Designing a minibinder against a Gemella DUF669 protein

The target is a DUF669 domain-containing protein from Gemella, and the sequence used may be one domain of it.

Target sequence: MAIDFSKYDREVDLEGLKEDTQKAIENGGEFEEVPPGTYEVAISELELTMSKSDKPMVKIWYTILSGDYENNKIFQYQLVDKGQKLAIIKPLLEKLSDGEIEVSFESFAQYANLIDEIKEFAEENSLEYSLEYGENKKGFKTYKILEVFEG

Starting binder, 73 residues: GSEEDAEQYIALLSDDEALDIVEESIENRLPASEIVRLLKERFPHVPEKVLRYFANIYGSILQDEEEEEEEQQ

In silico complex, binder last:
Amino acid sequence: MAIDFSKYDREVDLEGLKEDTQKAIENGGEFEEVPPGTYEVAISELELTMSKSDKPMVKIWYTILSGDYENNKIFQYQLVDKGQKLAIIKPLLEKLSDGEIEVSFESFAQYANLIDEIKEFAEENSLEYSLEYGENKKGFKTYKILEVFEG
Amino acid sequence: GSEEDAEQYIALLSDDEALDIVEESIENRLPASEIVRLLKERFPHVPEKVLRYFANIYGSILQDEEEEEEEQQ
Repeated sequence: MAIDFSKYDREVDLEGLKEDTQKAIENGGEFEEVPPGTYEVAISELELTMSKSDKPMVKIWYTILSGDYENNKIFQYQLVDKGQKLAIIKPLLEKLSDGEIEVSFESFAQYANLIDEIKEFAEENSLEYSLEYGENKKGFKTYKILEVFEG
Repeated sequence: GSEEDAEQYIALLSDDEALDIVEESIENRLPASEIVRLLKERFPHVPEKVLRYFANIYGSILQDEEEEEEEQQ
């Protein structure tokens, strides 16, 4: 029988998702569902990752800053393996730097450096966000930055 | 507790049947609630909150129509 190894090379960076979960728990996080709502958040992770099948994915972690879910995480993962998906995440990434860093794609190396630059900018300026964490009609999570503040 | 739940979630990320259920369901345009139902049938020992978390994370990554609707607001 020939084993089809393509079934083991998924589009999503699964090892990254496993490591993310382990890291969140090791840092005292709780495995708790955060309900849809509007939250005051800061970015705790922002980077470009790659799956074993060379599919790039933008990883964004939001840490909730106040309220009943203070210190809980909201996770956003966006595949950017096609131009349409790059366009989907572009306005959100630009809002993460309060519009100061224009997001463009020229190569994956350039794009990865740009995402790191956005994270650095947000940290250096202590940016915080009003995040609308919602659900679409099919029940999948949606993410919208409503406002940006300096903390 | 949370450590046990995280371990079960990580196990689902390594389970080809769990991954196939979500991938096939997204391909068939099924809602998240139906994905959870299918996962519960196959993984009755896993707490529903863990199955929901897995379906939402992995399913949201794969869901094309949501990404298009969100961008077009």

The site combines nonpolar target residues, including V12, L17, F31, Y77 and F140, with charged ones such as R10, E33 and K85. The binder starts with helix 1 along target L17, T21, I25 and F31, helix 2 by target R10, helix 3 by target F140, and helix 4 across target V12 and Y77.

All structures and binding effects here, however plausible, are computed predictions rather than measurements. Each round changes the parent sequence, the best design so far, and is judged against it.

1. Do A32S and E67D make the modelled association less stable? No, predicted stability is about the same, and the parent sequence stays. In helix 3, serine keeps alanine's backbone hydrogen bond to target K138 and its contact with G139 and F140, as suits a bond that does not use the side chain. Binder D67 only grazes target K138.

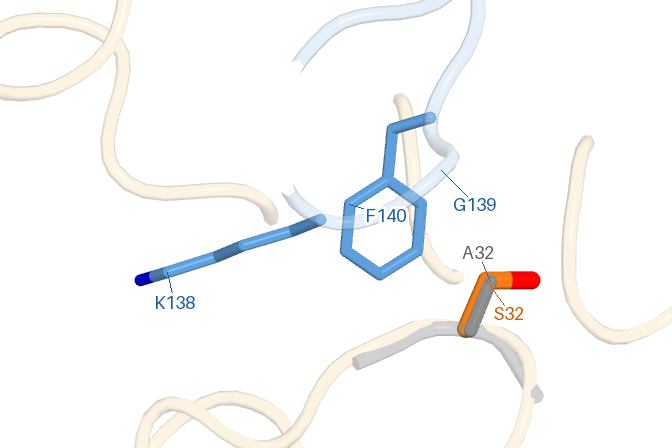
A32S, with the old side chain gray, the new one orange, and target K138, G139 and F140 blue. Dashes in these pictures mark polar contacts in a single prediction; the text goes by what most predictions agree on, which may be fewer bonds.

2. Do A6V and E67K make the binder bind better in the model? No, predicted binding stays about the same, and neither is kept. The larger valine in helix 1 reaches target T21 and F31 as well as I25. However, binder S2 and I10 lose packing on that same patch, which may cancel the gain. Binder K67 finds no steady partner.

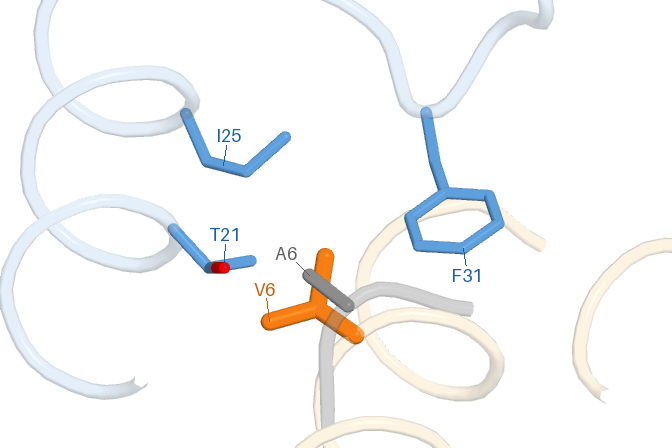
A6V beside target T21, I25 and F31.

3. At a best estimate, do E23Q, A32L and Q72N strengthen, weaken or preserve binding? They strengthen it, by this estimate, and all enter the parent sequence. In helix 2, Q23 replaces a salt bridge to target R10 with a hydrogen bond, while binder D16 gains a backbone hydrogen bond to that arginine. Binder L32 keeps alanine's partners, perhaps covering target F140 more fully, and N72 makes no steady contact. No single change can be credited.

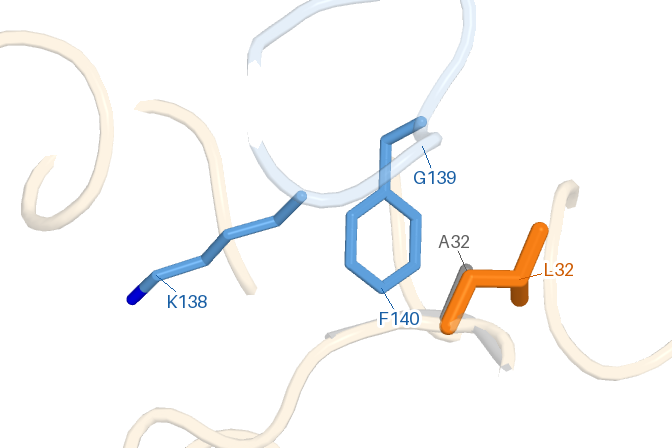
A32L with target K138, G139 and F140.

4. Is the Y53M, S60G variant expected to keep, gain or lose binding? It is likely to gain binding, and both helix 4 changes are carried forward. Tyrosine lies against target F31 and F75, whereas methionine lies along F31, E32 and E33, so its flexible chain may fit that loop better. Binder position 60 has little contact either way, which points toward M53 without isolating it.

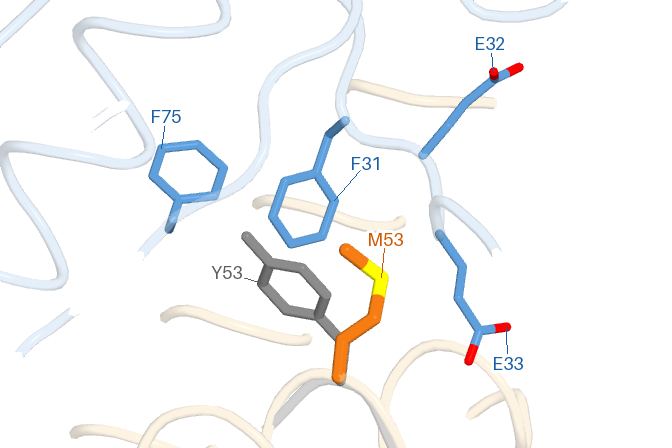
Y53M among target F31, E32, E33 and F75.

5. Do R29L and E67L destabilize the predicted complex? No, its computed stability is about the same, and the parent sequence stands. Binder loop position 29 bonds to target K138 through its backbone, which leucine can also do. E67L removes a salt bridge to the same lysine, suggesting that this pair contributes little.

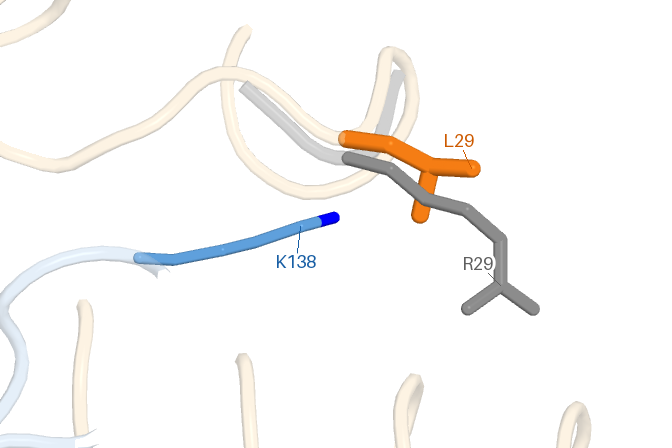
R29L next to target K138.

6. Do R29M, E65Q and E71D improve modelled binding? No, it is predicted to stay about level, so they are dropped. Binder M29 loses the backbone bond to target K138, binder Q65 has no steady partner, and binder D71 merely brushes target K137. These positions appear peripheral in this parent sequence.

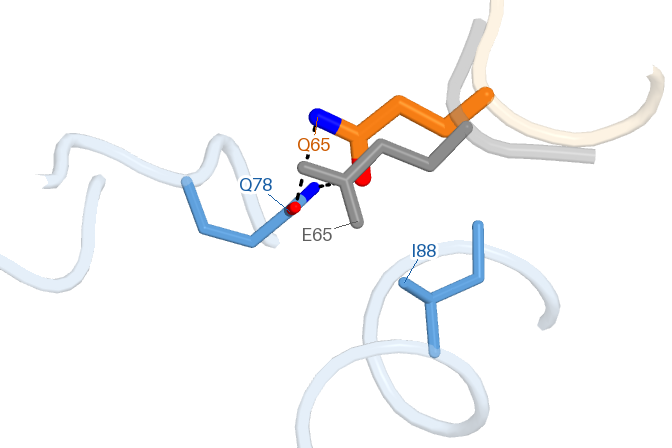
E65Q with target Q78 and I88.

7. Are A6S, L32V and I61M estimated to strengthen, weaken or preserve binding? They preserve it, by this estimate, and are not adopted. Binder S6 and V32 retain their predecessors' contacts. In helix 4, M61 still meets target V12, L17, M57 and Y77 but leaves L79, while binder D64 gains a salt bridge to target K85. This hydrophobic patch seems able to accommodate methionine here.

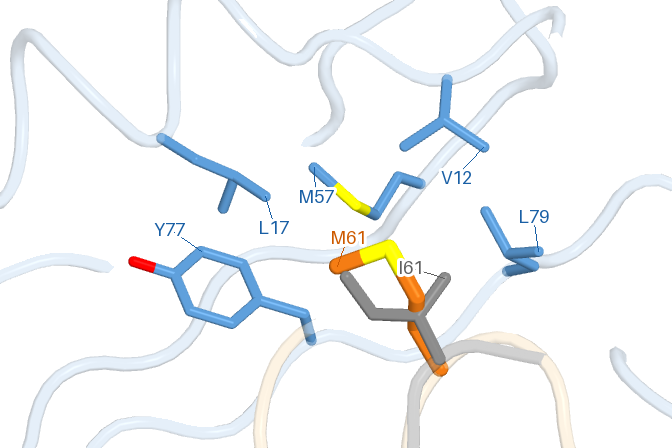
I61M among target V12, L17, M57, Y77 and L79.

8. Should we expect the D5N, Q63L, D64Q, E65D variant to keep, gain or lose binding? A gain is predicted, and it becomes the parent sequence. Binder positions 64 and 65, without steady contacts in the previous parent, now engage. Q64 hydrogen-bonds to target Q78 and the backbone of Y77 and L79; an amide both donates and accepts hydrogen bonds, which suits exposed strand backbone. D65 forms salt bridges with target K55 and K85, despite nearby target D81. Binder N5 trades packing on target F31 for hydrogen bonds to its backbone and to E32, and binder L63 stays against target F140. Any of these may contribute.

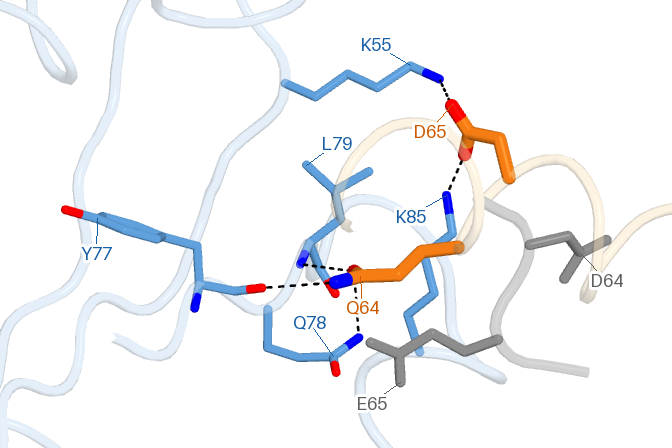
E65D and D64Q, with the old binder laid onto the new pose, by target K55, Y77, Q78, L79 and K85.

9. Do D16Q and D20T make the computed association less stable? No, predicted stability hardly moves, and the parent sequence is retained. Both helix 2 positions lose their salt bridges to target R10, and binder Q23 loses its hydrogen bond there. Water competes for surface charges, which may make these links cheap to lose; new contact between binder L62 and target V12 may also compensate.

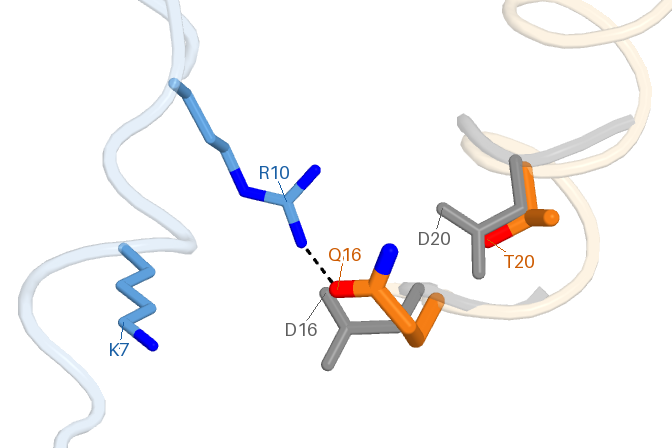
D20T and D16Q near target K7 and R10.

10. Do N5D, L32D, I57R and D65E give better predicted binding? No, the variant is predicted to bind far worse and is discarded. Binder R57 abandons isoleucine's contacts with target L17 and Y77 for F75. Binder D32 loses its hold on target K138, G139 and F140 and sits near the like-charged E135. Binder D5 and E65 trade polar bonds for packing. Placing charges at nonpolar contacts is a plausible cause, though no change is tested alone.

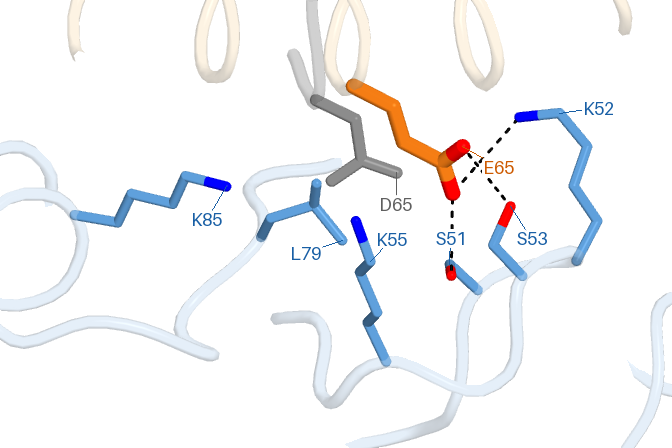
D65E with target residues including K55, L79 and K85.

11. What is the best estimate for D20E, A55M and E68V: stronger, weaker or preserved binding? Weaker, by this estimate, so none is kept. Binder E20 switches from target R10 to K7, and binder M55 gains contact with target F140. Binder V68 cannot form glutamate's salt bridge to target K85, and binder N56 loses its bond to the target K141 backbone. Other links to R10 also go, but round 9 tolerates that, so the helix 4 losses may matter more.

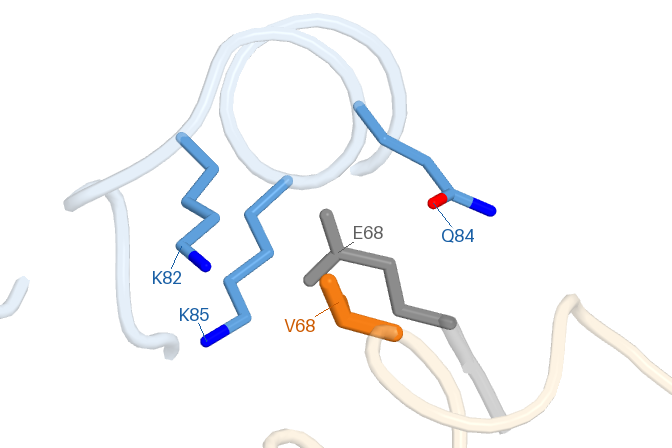
E68V beside target K82, Q84 and K85.

12. Is the G1H, M53Y, G59K, G60S variant expected to keep, gain or lose binding? It is likely to lose a great deal, and the parent sequence stays. The binder cannot be placed reliably on the target, so contacts offer no explanation. Y53 and S60 both occur in the starting binder, which casts suspicion on the other changes, particularly G59K, a long charged side chain introduced near target F140.

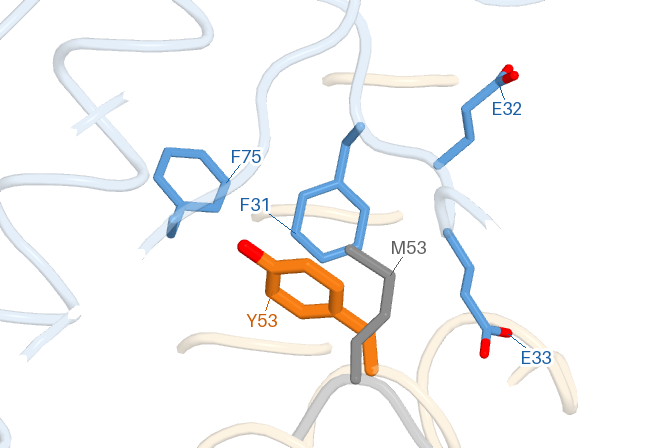
M53Y with target F31, E32, E33 and F75.

13. Do G60S, I61L and D65E make the modelled complex less stable? No, predicted stability is about the same, and they are not retained. Binder L61 keeps target V12, Y77 and L79 and exchanges M57 for L17, so the patch remains covered by a nonpolar side chain. Binder E65 keeps the salt bridge to target K55 but not K85. Binder S60, like glycine, only skims target F140.

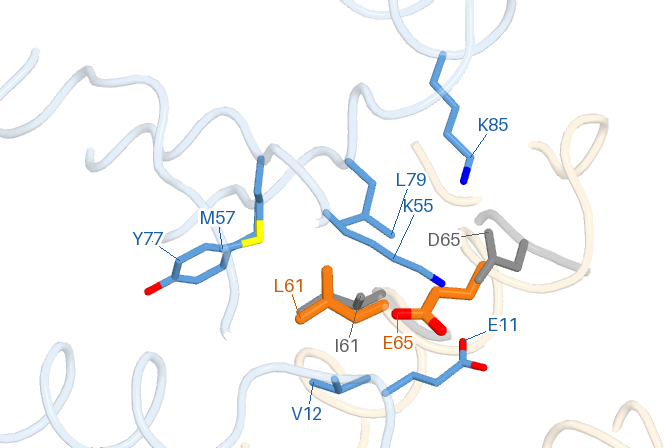
I61L and D65E with target V12, K55, M57, Y77, L79 and K85.

14. Do K49R and I61M help the binder bind in the model? No, predicted binding is worse, and both are dropped. In helix 4, R49 still touches target E33 but loses lysine's salt bridge to E32. Binder M61 again leaves target L79. Because I61M is tolerated in round 7, the lost salt bridge is a reasonable suspect, although methionine may fit this parent sequence differently.

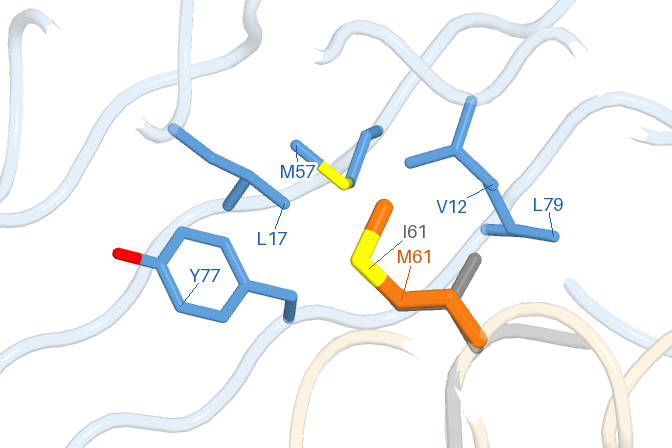
I61M with target V12, L17, M57, Y77 and L79.

15. Would you estimate that D20Q, Q23E, N56Q and N72L strengthen, weaken or preserve binding? They are predicted to preserve it, leaving the parent sequence in place. The salt bridge to target R10 passes from binder position 20 to 23. Binder Q56 keeps the bond to the target K141 backbone and adds one to Y143, while binder L72 makes only glancing contact. Binder E68 loses its salt bridge to target K85, perhaps offsetting any gain.

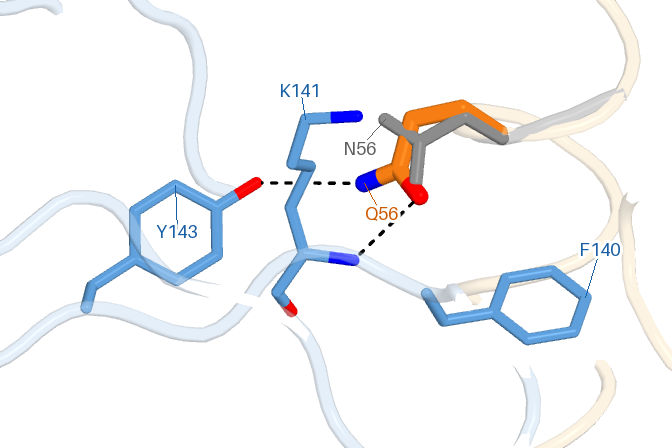
N56Q beside target F140, K141 and Y143.

16. Is the N56L, D65N variant predicted to keep, gain or lose binding? A loss is expected, and it is set aside. Binder L56 rests against target E33, F140 and K141, but its side chain cannot hydrogen-bond to the K141 backbone. Binder N65 replaces salt bridges to target K55 and K85 with hydrogen bonds. Binder S2 and N5 also lose bonds around target E32, so the cost may be spread widely.

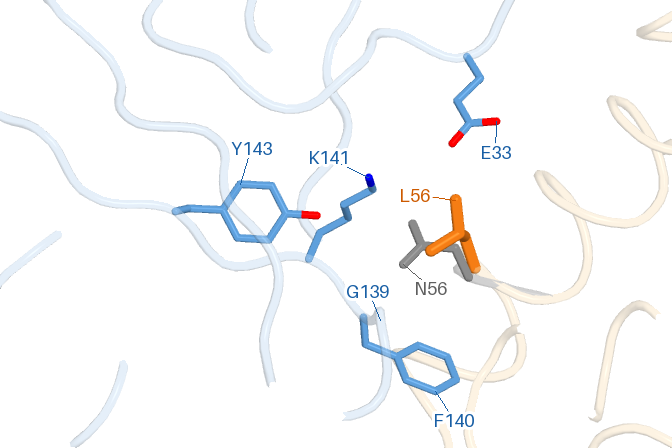
N56L among target E33, G139, F140, K141 and Y143.

17. Do I26F, Y58N, D65E and E68L make the modelled association less stable? Yes, it is predicted to be far less stable, and none is kept. In helix 4, the small polar N58 gives up tyrosine's contact with target V12 and L14. In helix 2, F26 loses isoleucine's contact with target F140. Binder E65 and L68 make packing contacts but no salt bridges. D65E is tolerated in round 13, and uncovering nonpolar surface may be the larger cost.

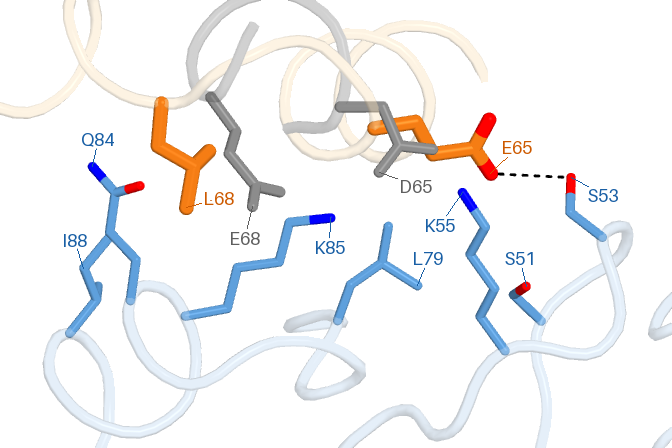
D65E and E68L with target K55, L79, Q84, K85 and I88.

18. Do G1K, L13K and D16E raise computed binding? No, predicted binding is far worse, and the parent sequence stands. In helix 1, K13 still meets target L17 and K18 and even bonds to the L17 backbone, but it brings a positive charge beside a leucine and another lysine. Binder S2 also loses contacts with target E30, F31 and E32. Binder K1 has no steady partner, and E16 loses a salt bridge that is dispensable in round 9. L13K is therefore the likeliest cause, though G1K could disturb its neighbor S2.

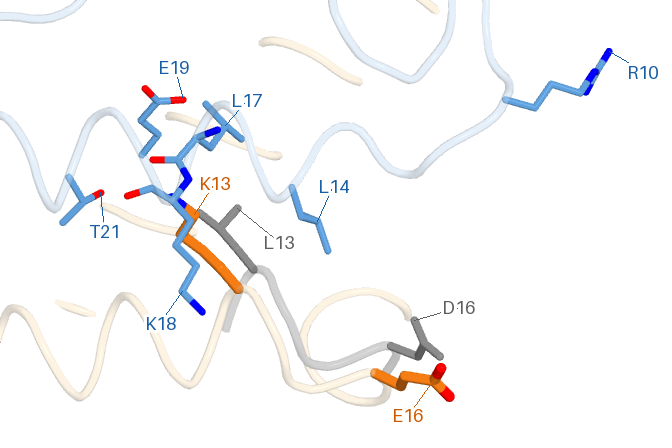
L13K and D16E with target R10, L14, L17, K18, E19 and T21.

The best design is the one from round 8, predicted to bind far better than the start. It carries D5N, E23Q, A32L, Y53M, S60G, Q63L, D64Q, E65D and Q72N.

Final sequence: GSEENAEQYIALLSDDEALDIVQESIENRLPLSEIVRLLKERFPHVPEKVLRMFANIYGGILLQDEEEEEENQ

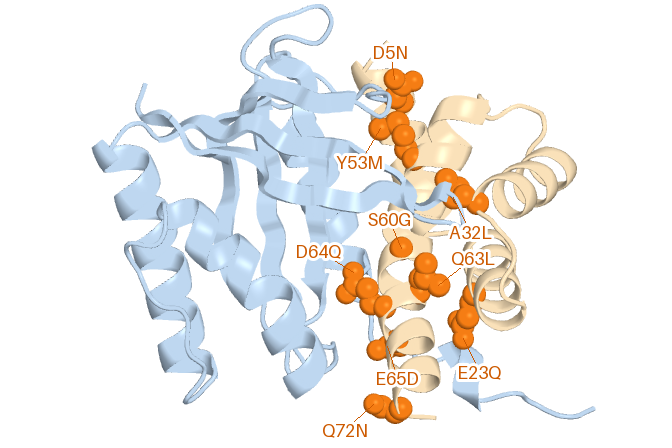
The whole final complex, with the target pale blue, the binder pale orange, and side chains that differ from the start as orange spheres.

The predictions favor a broad nonpolar face on the binder. A6, Y9, I10 and L13 line the target helix from L17 to I25, and binder M53 follows the target's F31 loop. Binder I57, Y58 and I61 cover target V12, L14, L17, M57, Y77 and L79, while binder I26, L32 and L63 surround target F140. Position 32 accepts several uncharged side chains, and position 61 accepts leucine, with mixed results for methionine.

Around that face, the predictions favor amides at binder positions 5, 56 and 64 that bond to target backbone, acids at 65 and 68 facing target lysines, and lysine at 49 opposite target E32. Salt bridges to target R10 appear more dispensable, as do the side chains at binder positions 29 and 67. The designs predicted to fare worst introduce charge at binder positions 13, 32, 57 or 59, or lose the packing at 26 and 58. Those changes are best avoided, although each comes with others and its individual cost remains an inference.